# Tuning a minibinder against the acetolactate synthase small subunit

Target, a bacterial acetolactate synthase small subunit: MSFIWIKSLKMNKIKEHYMSTTFSALVENKFWVLARISRLFSRHMFNIQSLSVAPTLDPNLSRMTIDVEEEPDRLQRMKIELSKVVNVVSVTICDKNEFVETEMVMVKINRTNPNFQSFLKEVERFQARVVYRHGDTEIFEFSGDSDAIQSFLDTSLAHEVEDIVRTGVVAMPKQETSAGVKK

Starting binder, 73 residues: DKFIEDLKIRAAEAFEKAKSEEEFNAIFFAALDEADEENRRRLARGEIDDYLSAMVDSENELARVMMDFERNQ

The site is mostly helical and rich in positive charge. The binder's second and third helices lie against it, offering acidic side chains to target K30, R36, R39, R43, R77 and K84, and nonpolar ones to target W32, L40 and V85.

All structures and outcomes here are computed predictions of that interface, not measurements. Every replacement is in the binder, and each round builds on the running best.

## Round 1: L52H

Upon L52H, the complex is predicted to form far less readily. L52, on the third helix, rests against target R43, H44 and R77, while the histidine variant finds no reliable placement. A rigid, polar ring may be a poor match for the nonpolar stems of those arginines.

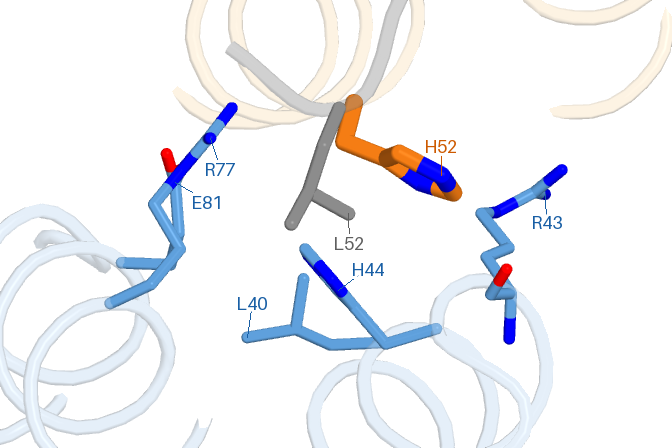
L52H near target R43, H44 and R77, with the old side chain gray, the new one orange and target residues blue. Dashes in these pictures mark polar contacts in a single prediction; some don't hold up in repeat predictions, and the text doesn't count them.

## Round 2: L52M

When it comes to L52M, predicted binding gets better. Methionine gives up target R43, keeps H44 and R77, and also reaches F46, M78 and E81. Its longer, flexible chain probably fills this recess better than leucine. Binder Y51 shifts from target R43 to H44, binder M55 also meets H44, and binder D33 gains a salt bridge to R43. L52M is carried forward.

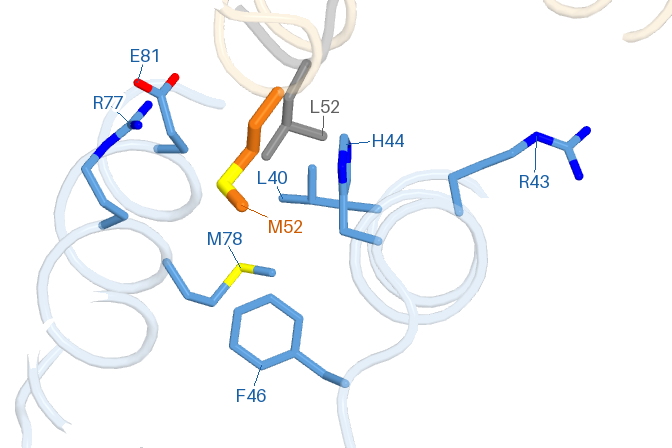
L52M among target H44, F46, R77, M78 and E81.

## Round 3: Y51Q

Following Y51Q, the binder is expected to hold the target much less tightly. Y51, early in the third helix, leans on target H44, and the variant has no dependable pose. In this background, the aromatic ring may provide support that glutamine cannot.

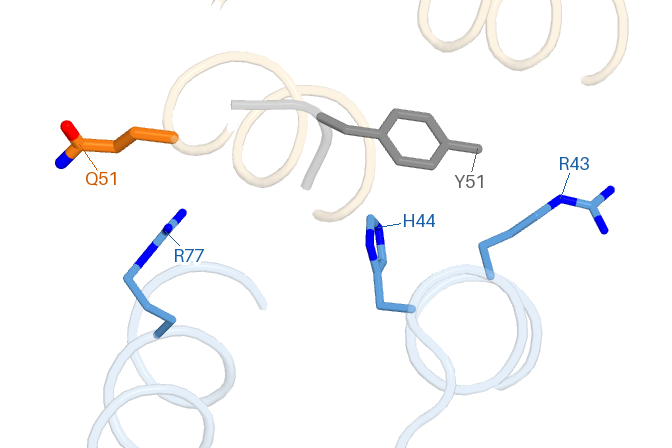
Y51Q laid onto the earlier design's pose, beside target R43, H44 and R77.

## Round 4: R40D

Per the model, R40D probably impairs recognition severely. Binder R40, on the second helix, sits close to target R43, so reversing its charge looks attractive. Yet no convincing complex emerges, and the contacts don't explain why. One possibility is that the new acid crowds binder D36, a helical turn away.

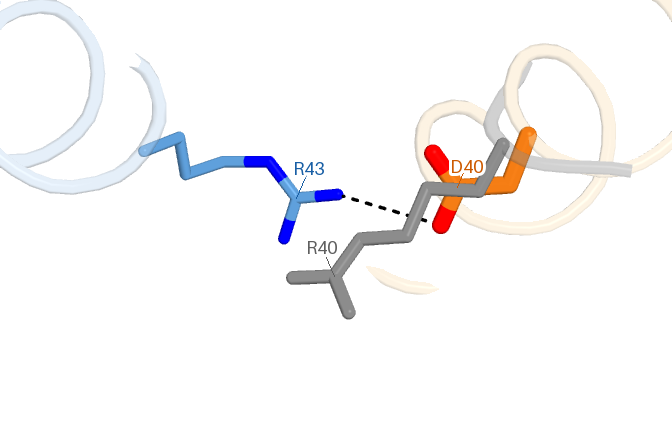
R40D next to target R43.

## Round 5: L32W/N60F

With L32W/N60F, the modelled complex forms far less readily. Binder L32 lies against target R39. N60, in the third helix, hydrogen-bonds to target R36 and the backbone of K84 and V86. Phenylalanine cannot make those bonds, and tryptophan adds considerable bulk, so either could explain the lack of a settled pose.

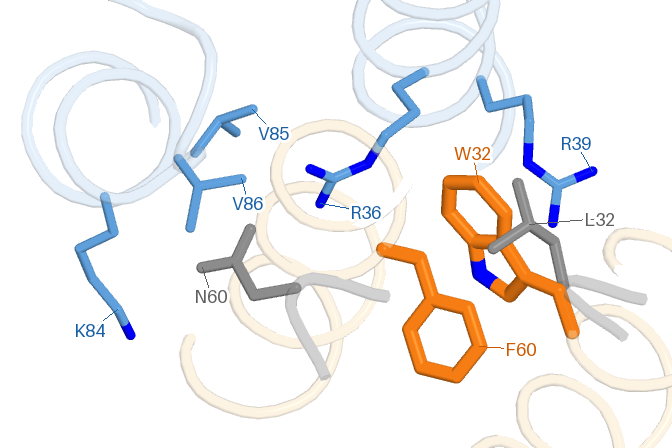
L32W/N60F laid onto the earlier design's pose, near target R36, R39, K84 and V86.

## Round 6: S53T/V56D

As for S53T/V56D, predicted binding gets much worse, with no trustworthy pose. Both sit on the third helix, where S53 hydrogen-bonds to target K84 and V56 nestles among target L40, E81, K84 and V85. Threonine keeps a hydroxyl, so the charge at 56 is the likelier culprit, though this pair cannot establish that.

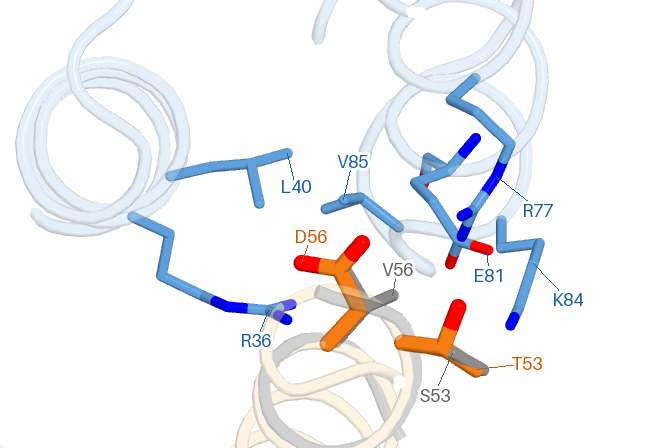
S53T/V56D laid onto the earlier design's pose, near target L40, E81, K84 and V85.

## Round 7: Y51L/V56N

After Y51L/V56N, the binder should bind far less tightly, according to the prediction. It loses the ring against target H44 and puts a polar amide where valine meets target L40 and V85. Its position becomes uncertain, and the two effects cannot be separated.

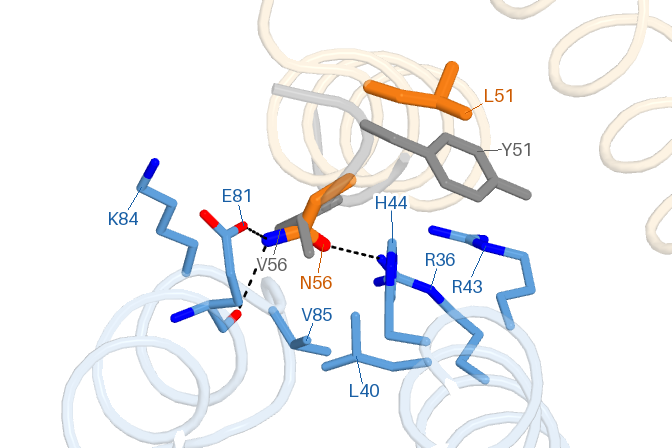
Y51L/V56N with target L40, H44, K84 and V85.

## Round 8: L32I/S53A

The model suggests that L32I/S53A greatly impairs recognition. Mild as both look, no reliable pose remains. Isoleucine branches closer to the backbone than the leucine touching target R39, and alanine lacks the hydroxyl that bonds to target K84. Either might matter.

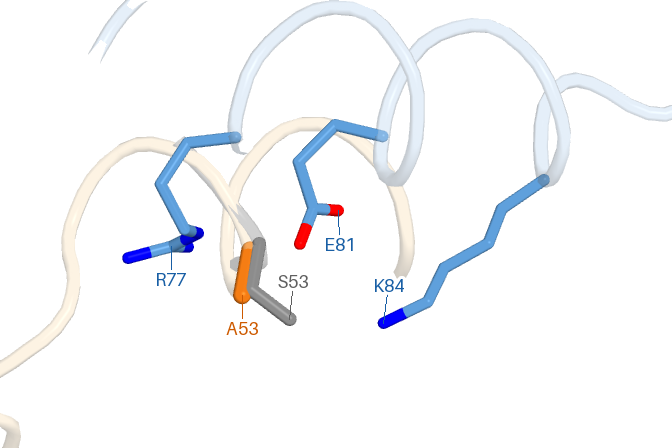
S53A near target R77, E81 and K84.

## Round 9: S53N/M55S

Upon S53N/M55S, the complex is computed to form much less readily. N53 keeps the hydrogen bond to target K84 and touches E81. Binder M55 spans target R39, L40, R43 and H44, whereas serine only hydrogen-bonds to H44.

Binder V56 gains a backbone hydrogen bond involving target R36, but the salt bridges from binder D57 to K84 and binder E59 to R39 disappear, as does binder F29's contact with target F31. Losing methionine's broad coverage plausibly contributes, although it is not tested alone.

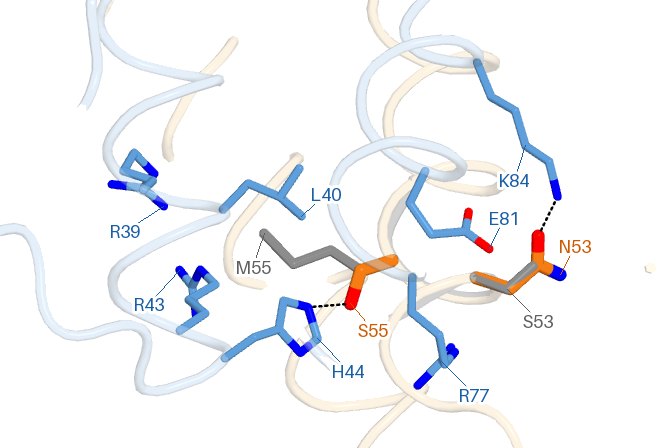
S53N/M55S with target R39, L40, R43, H44, E81 and K84.

## Round 10: L32M/N60T/A63M

When it comes to L32M/N60T/A63M, computed binding gets far worse, and the binder has no clear placement. Methionine replaces the leucine on target R39. Threonine may be too short for N60's hydrogen bonds, and a long side chain at 63 may not fit where alanine sits against target W32. Any of these could be responsible.

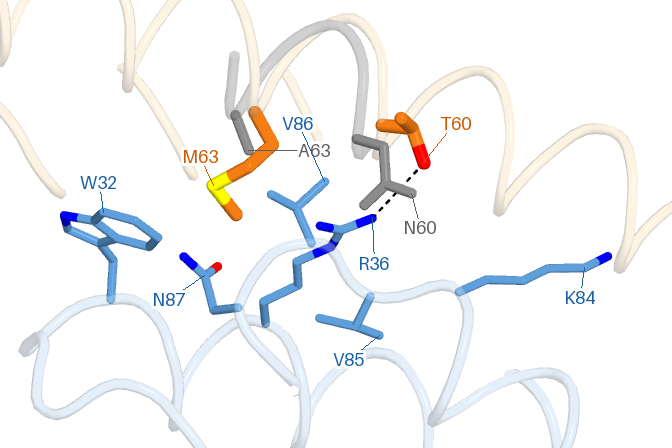
N60T and A63M near target W32, R36, K84 and V86.

## Round 11: F29Y/E70Q

Following F29Y/E70Q, the binder is predicted to bind much less tightly. F29, on the second helix, touches target F31, W32 and A35, but tyrosine keeps only A35. E70, late in the third helix, pairs with target K30 and both hydrogen-bonds to and rests on W32, while glutamine only grazes W32. The tryptophan loses support from both helices, which probably explains the drop.

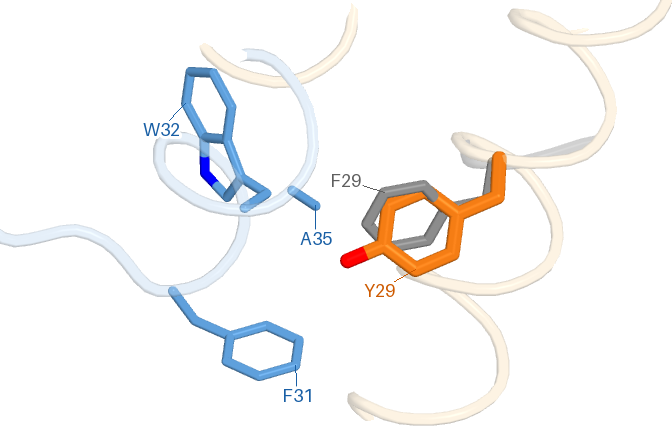
F29Y beside target F31, W32 and A35.

## Round 12: F24V/D36N/R40D

Per the model, F24V/D36N/R40D probably enhances recognition. All lie on the second helix, and position 24 makes no lasting target contact before or after. D40 now forms a salt bridge with target R43, replacing a like-charge encounter. Binder D36 and D33 lose their bridges to that arginine, and N36 only brushes target R39 and R43.

R40D alone fares badly in round 4, so its companions matter. Neutralizing position 36 may make room for a negative charge at 40, though F24V could also contribute. All three are carried forward.

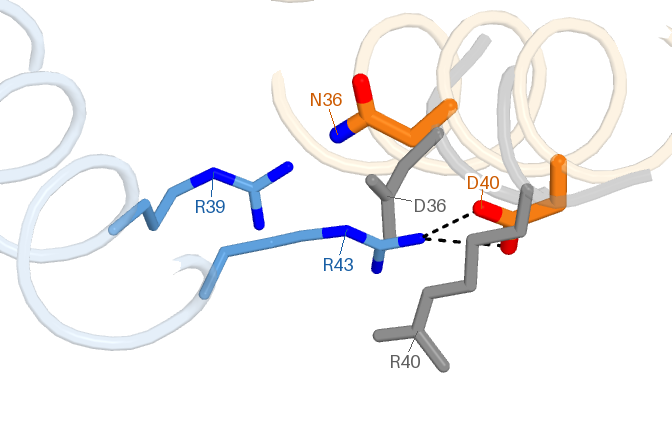
D36N and R40D facing target R39 and R43.

## Round 13: D33W/V56N/N60R

With D33W/V56N/N60R, the predicted complex forms far less readily and has no dependable arrangement. The variant removes the acid paired with target R39, makes the contact with target L40 and V85 polar, and puts a positive charge beside target R36. Each is a plausible liability.

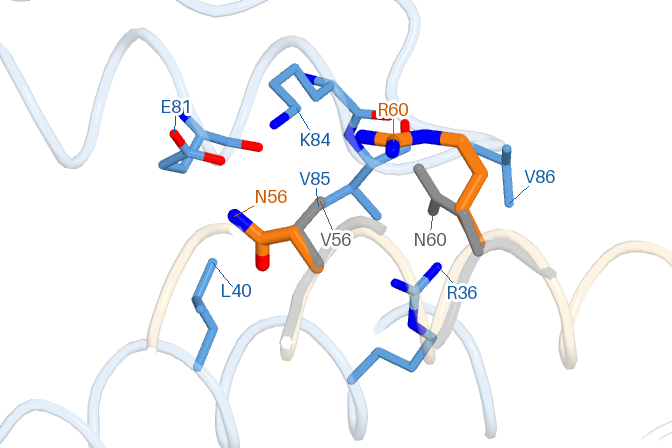
V56N and N60R laid onto the earlier design's pose, near target R36, L40, K84 and V85.

## Round 14: V56D

For V56D alone, modelled binding gets much worse, again without a credible pose. Aspartate would be partly buried against target L40 and V85, close to the like-charged E81. That suggests a need for a nonpolar side chain here, consistent with both V56N variants.

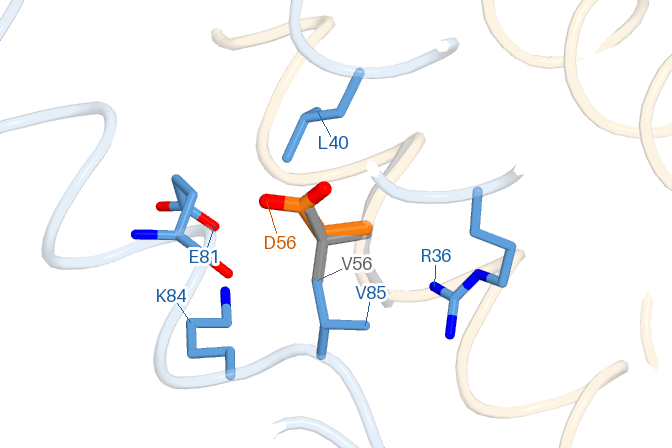
V56D laid onto the earlier design's pose, among target L40, E81, K84 and V85.

## Round 15: M55Y

After M55Y, the binder is expected to bind far less tightly. Tyrosine keeps target R43 but loses R39, L40 and H44. Binder E59 also loses its bridge to R39, and binder E70 stops resting on target W32. Together with the serine variant, this suggests the spot needs a chain both long and flexible.

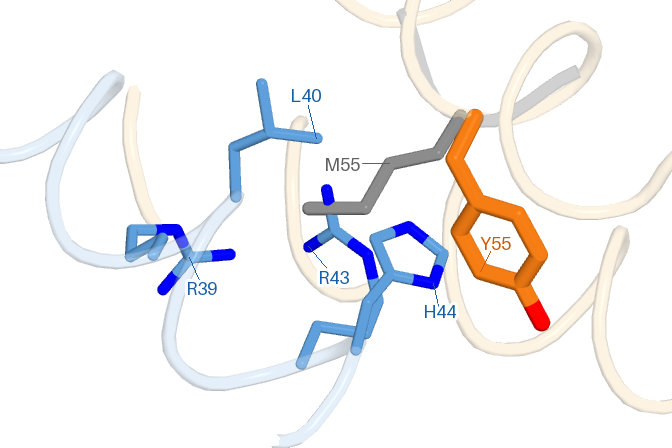
M55Y against target R39, L40, R43 and H44.

## Round 16: L32D/A63L

According to the model, L32D/A63L probably impairs recognition badly, leaving no reliable pose. Aspartate could in principle pair with target R39, but it removes leucine's nonpolar contact there. Leucine at 63 may crowd target W32 and R36, where alanine fits. Neither is isolated.

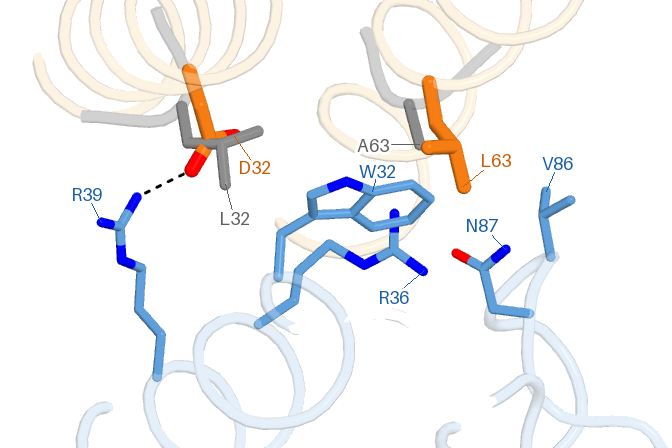
L32D/A63L near target W32, R36 and R39.

## Round 17: E37A/Y51Q

Upon E37A/Y51Q, the complex is predicted to form more readily. Position 37, on the second helix, has no steady target contact in either form. In the running best, Y51 touches target H44 and R43 and hydrogen-bonds to the latter. Q51 keeps only H44, while binder N36 settles against R43.

Y51Q is harmful in round 3, so context matters. D40 may now hold R43 well enough to make tyrosine dispensable, and E37A may ease local charge crowding, but the contacts do not settle this. Both replacements are kept.

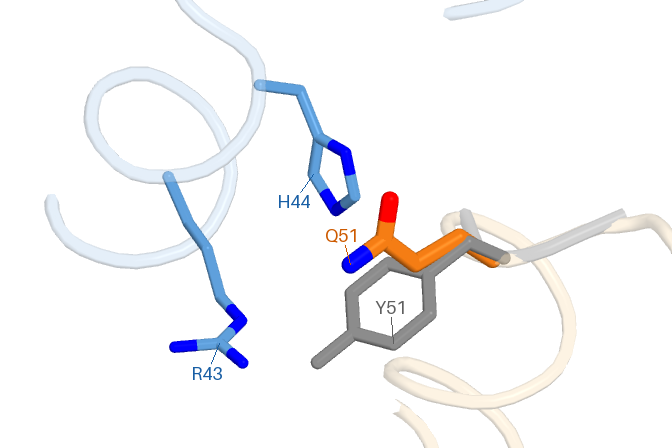
Y51Q beside target R43 and H44.

## What this target wants from a binder

The best design overall carries F24V/D36N/E37A/R40D/Y51Q/L52M. It is predicted to bind far better than the start, with a confidently modelled interface.

Final binder: DKFIEDLKIRAAEAFEKAKSEEEVNAIFFAALDEANAENDRRLARGEIDDQMSAMVDSENELARVMMDFERNQ

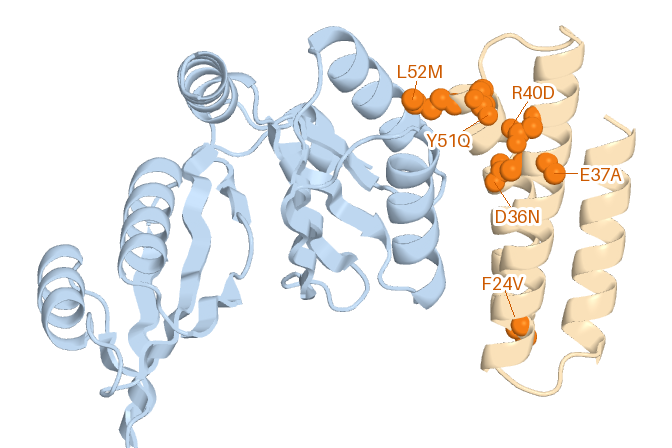
The final complex, with the target pale blue, the binder pale orange and side chains that differ from the start as orange spheres.

The predictions favor a nonpolar core on the third helix: flexible M52 reaching target F46 and M78, M55 spanning target R39 to H44, and compact V56 against target L40 and V85. These have the clearest support from single replacements. Target W32 is surrounded by binder F28, F29, small A63, M66, M67 and E70, while binder L32 covers target R39.

Around that core, the favored design matches acids to the target's bases: D33 to R39, D40 to R43, D50 to R77, D57 to K84, E59 to R36 and R39, and E70 to K30. Binder S53 hydrogen-bonds to target K84, and N60's amide reaches target R36 and the backbone of K84 and V86. Support for most of these comes from contacts or combined replacements only.

The predictions argue against histidine at 52, tyrosine at 55 and aspartate at 56, and less directly against shrinking 55, enlarging 63 or replacing L32 or N60. Near target R43, they favor combinations: D40 and Q51 each hurt when introduced alone, and help only as part of sets that also remove a neighboring acid from the second helix.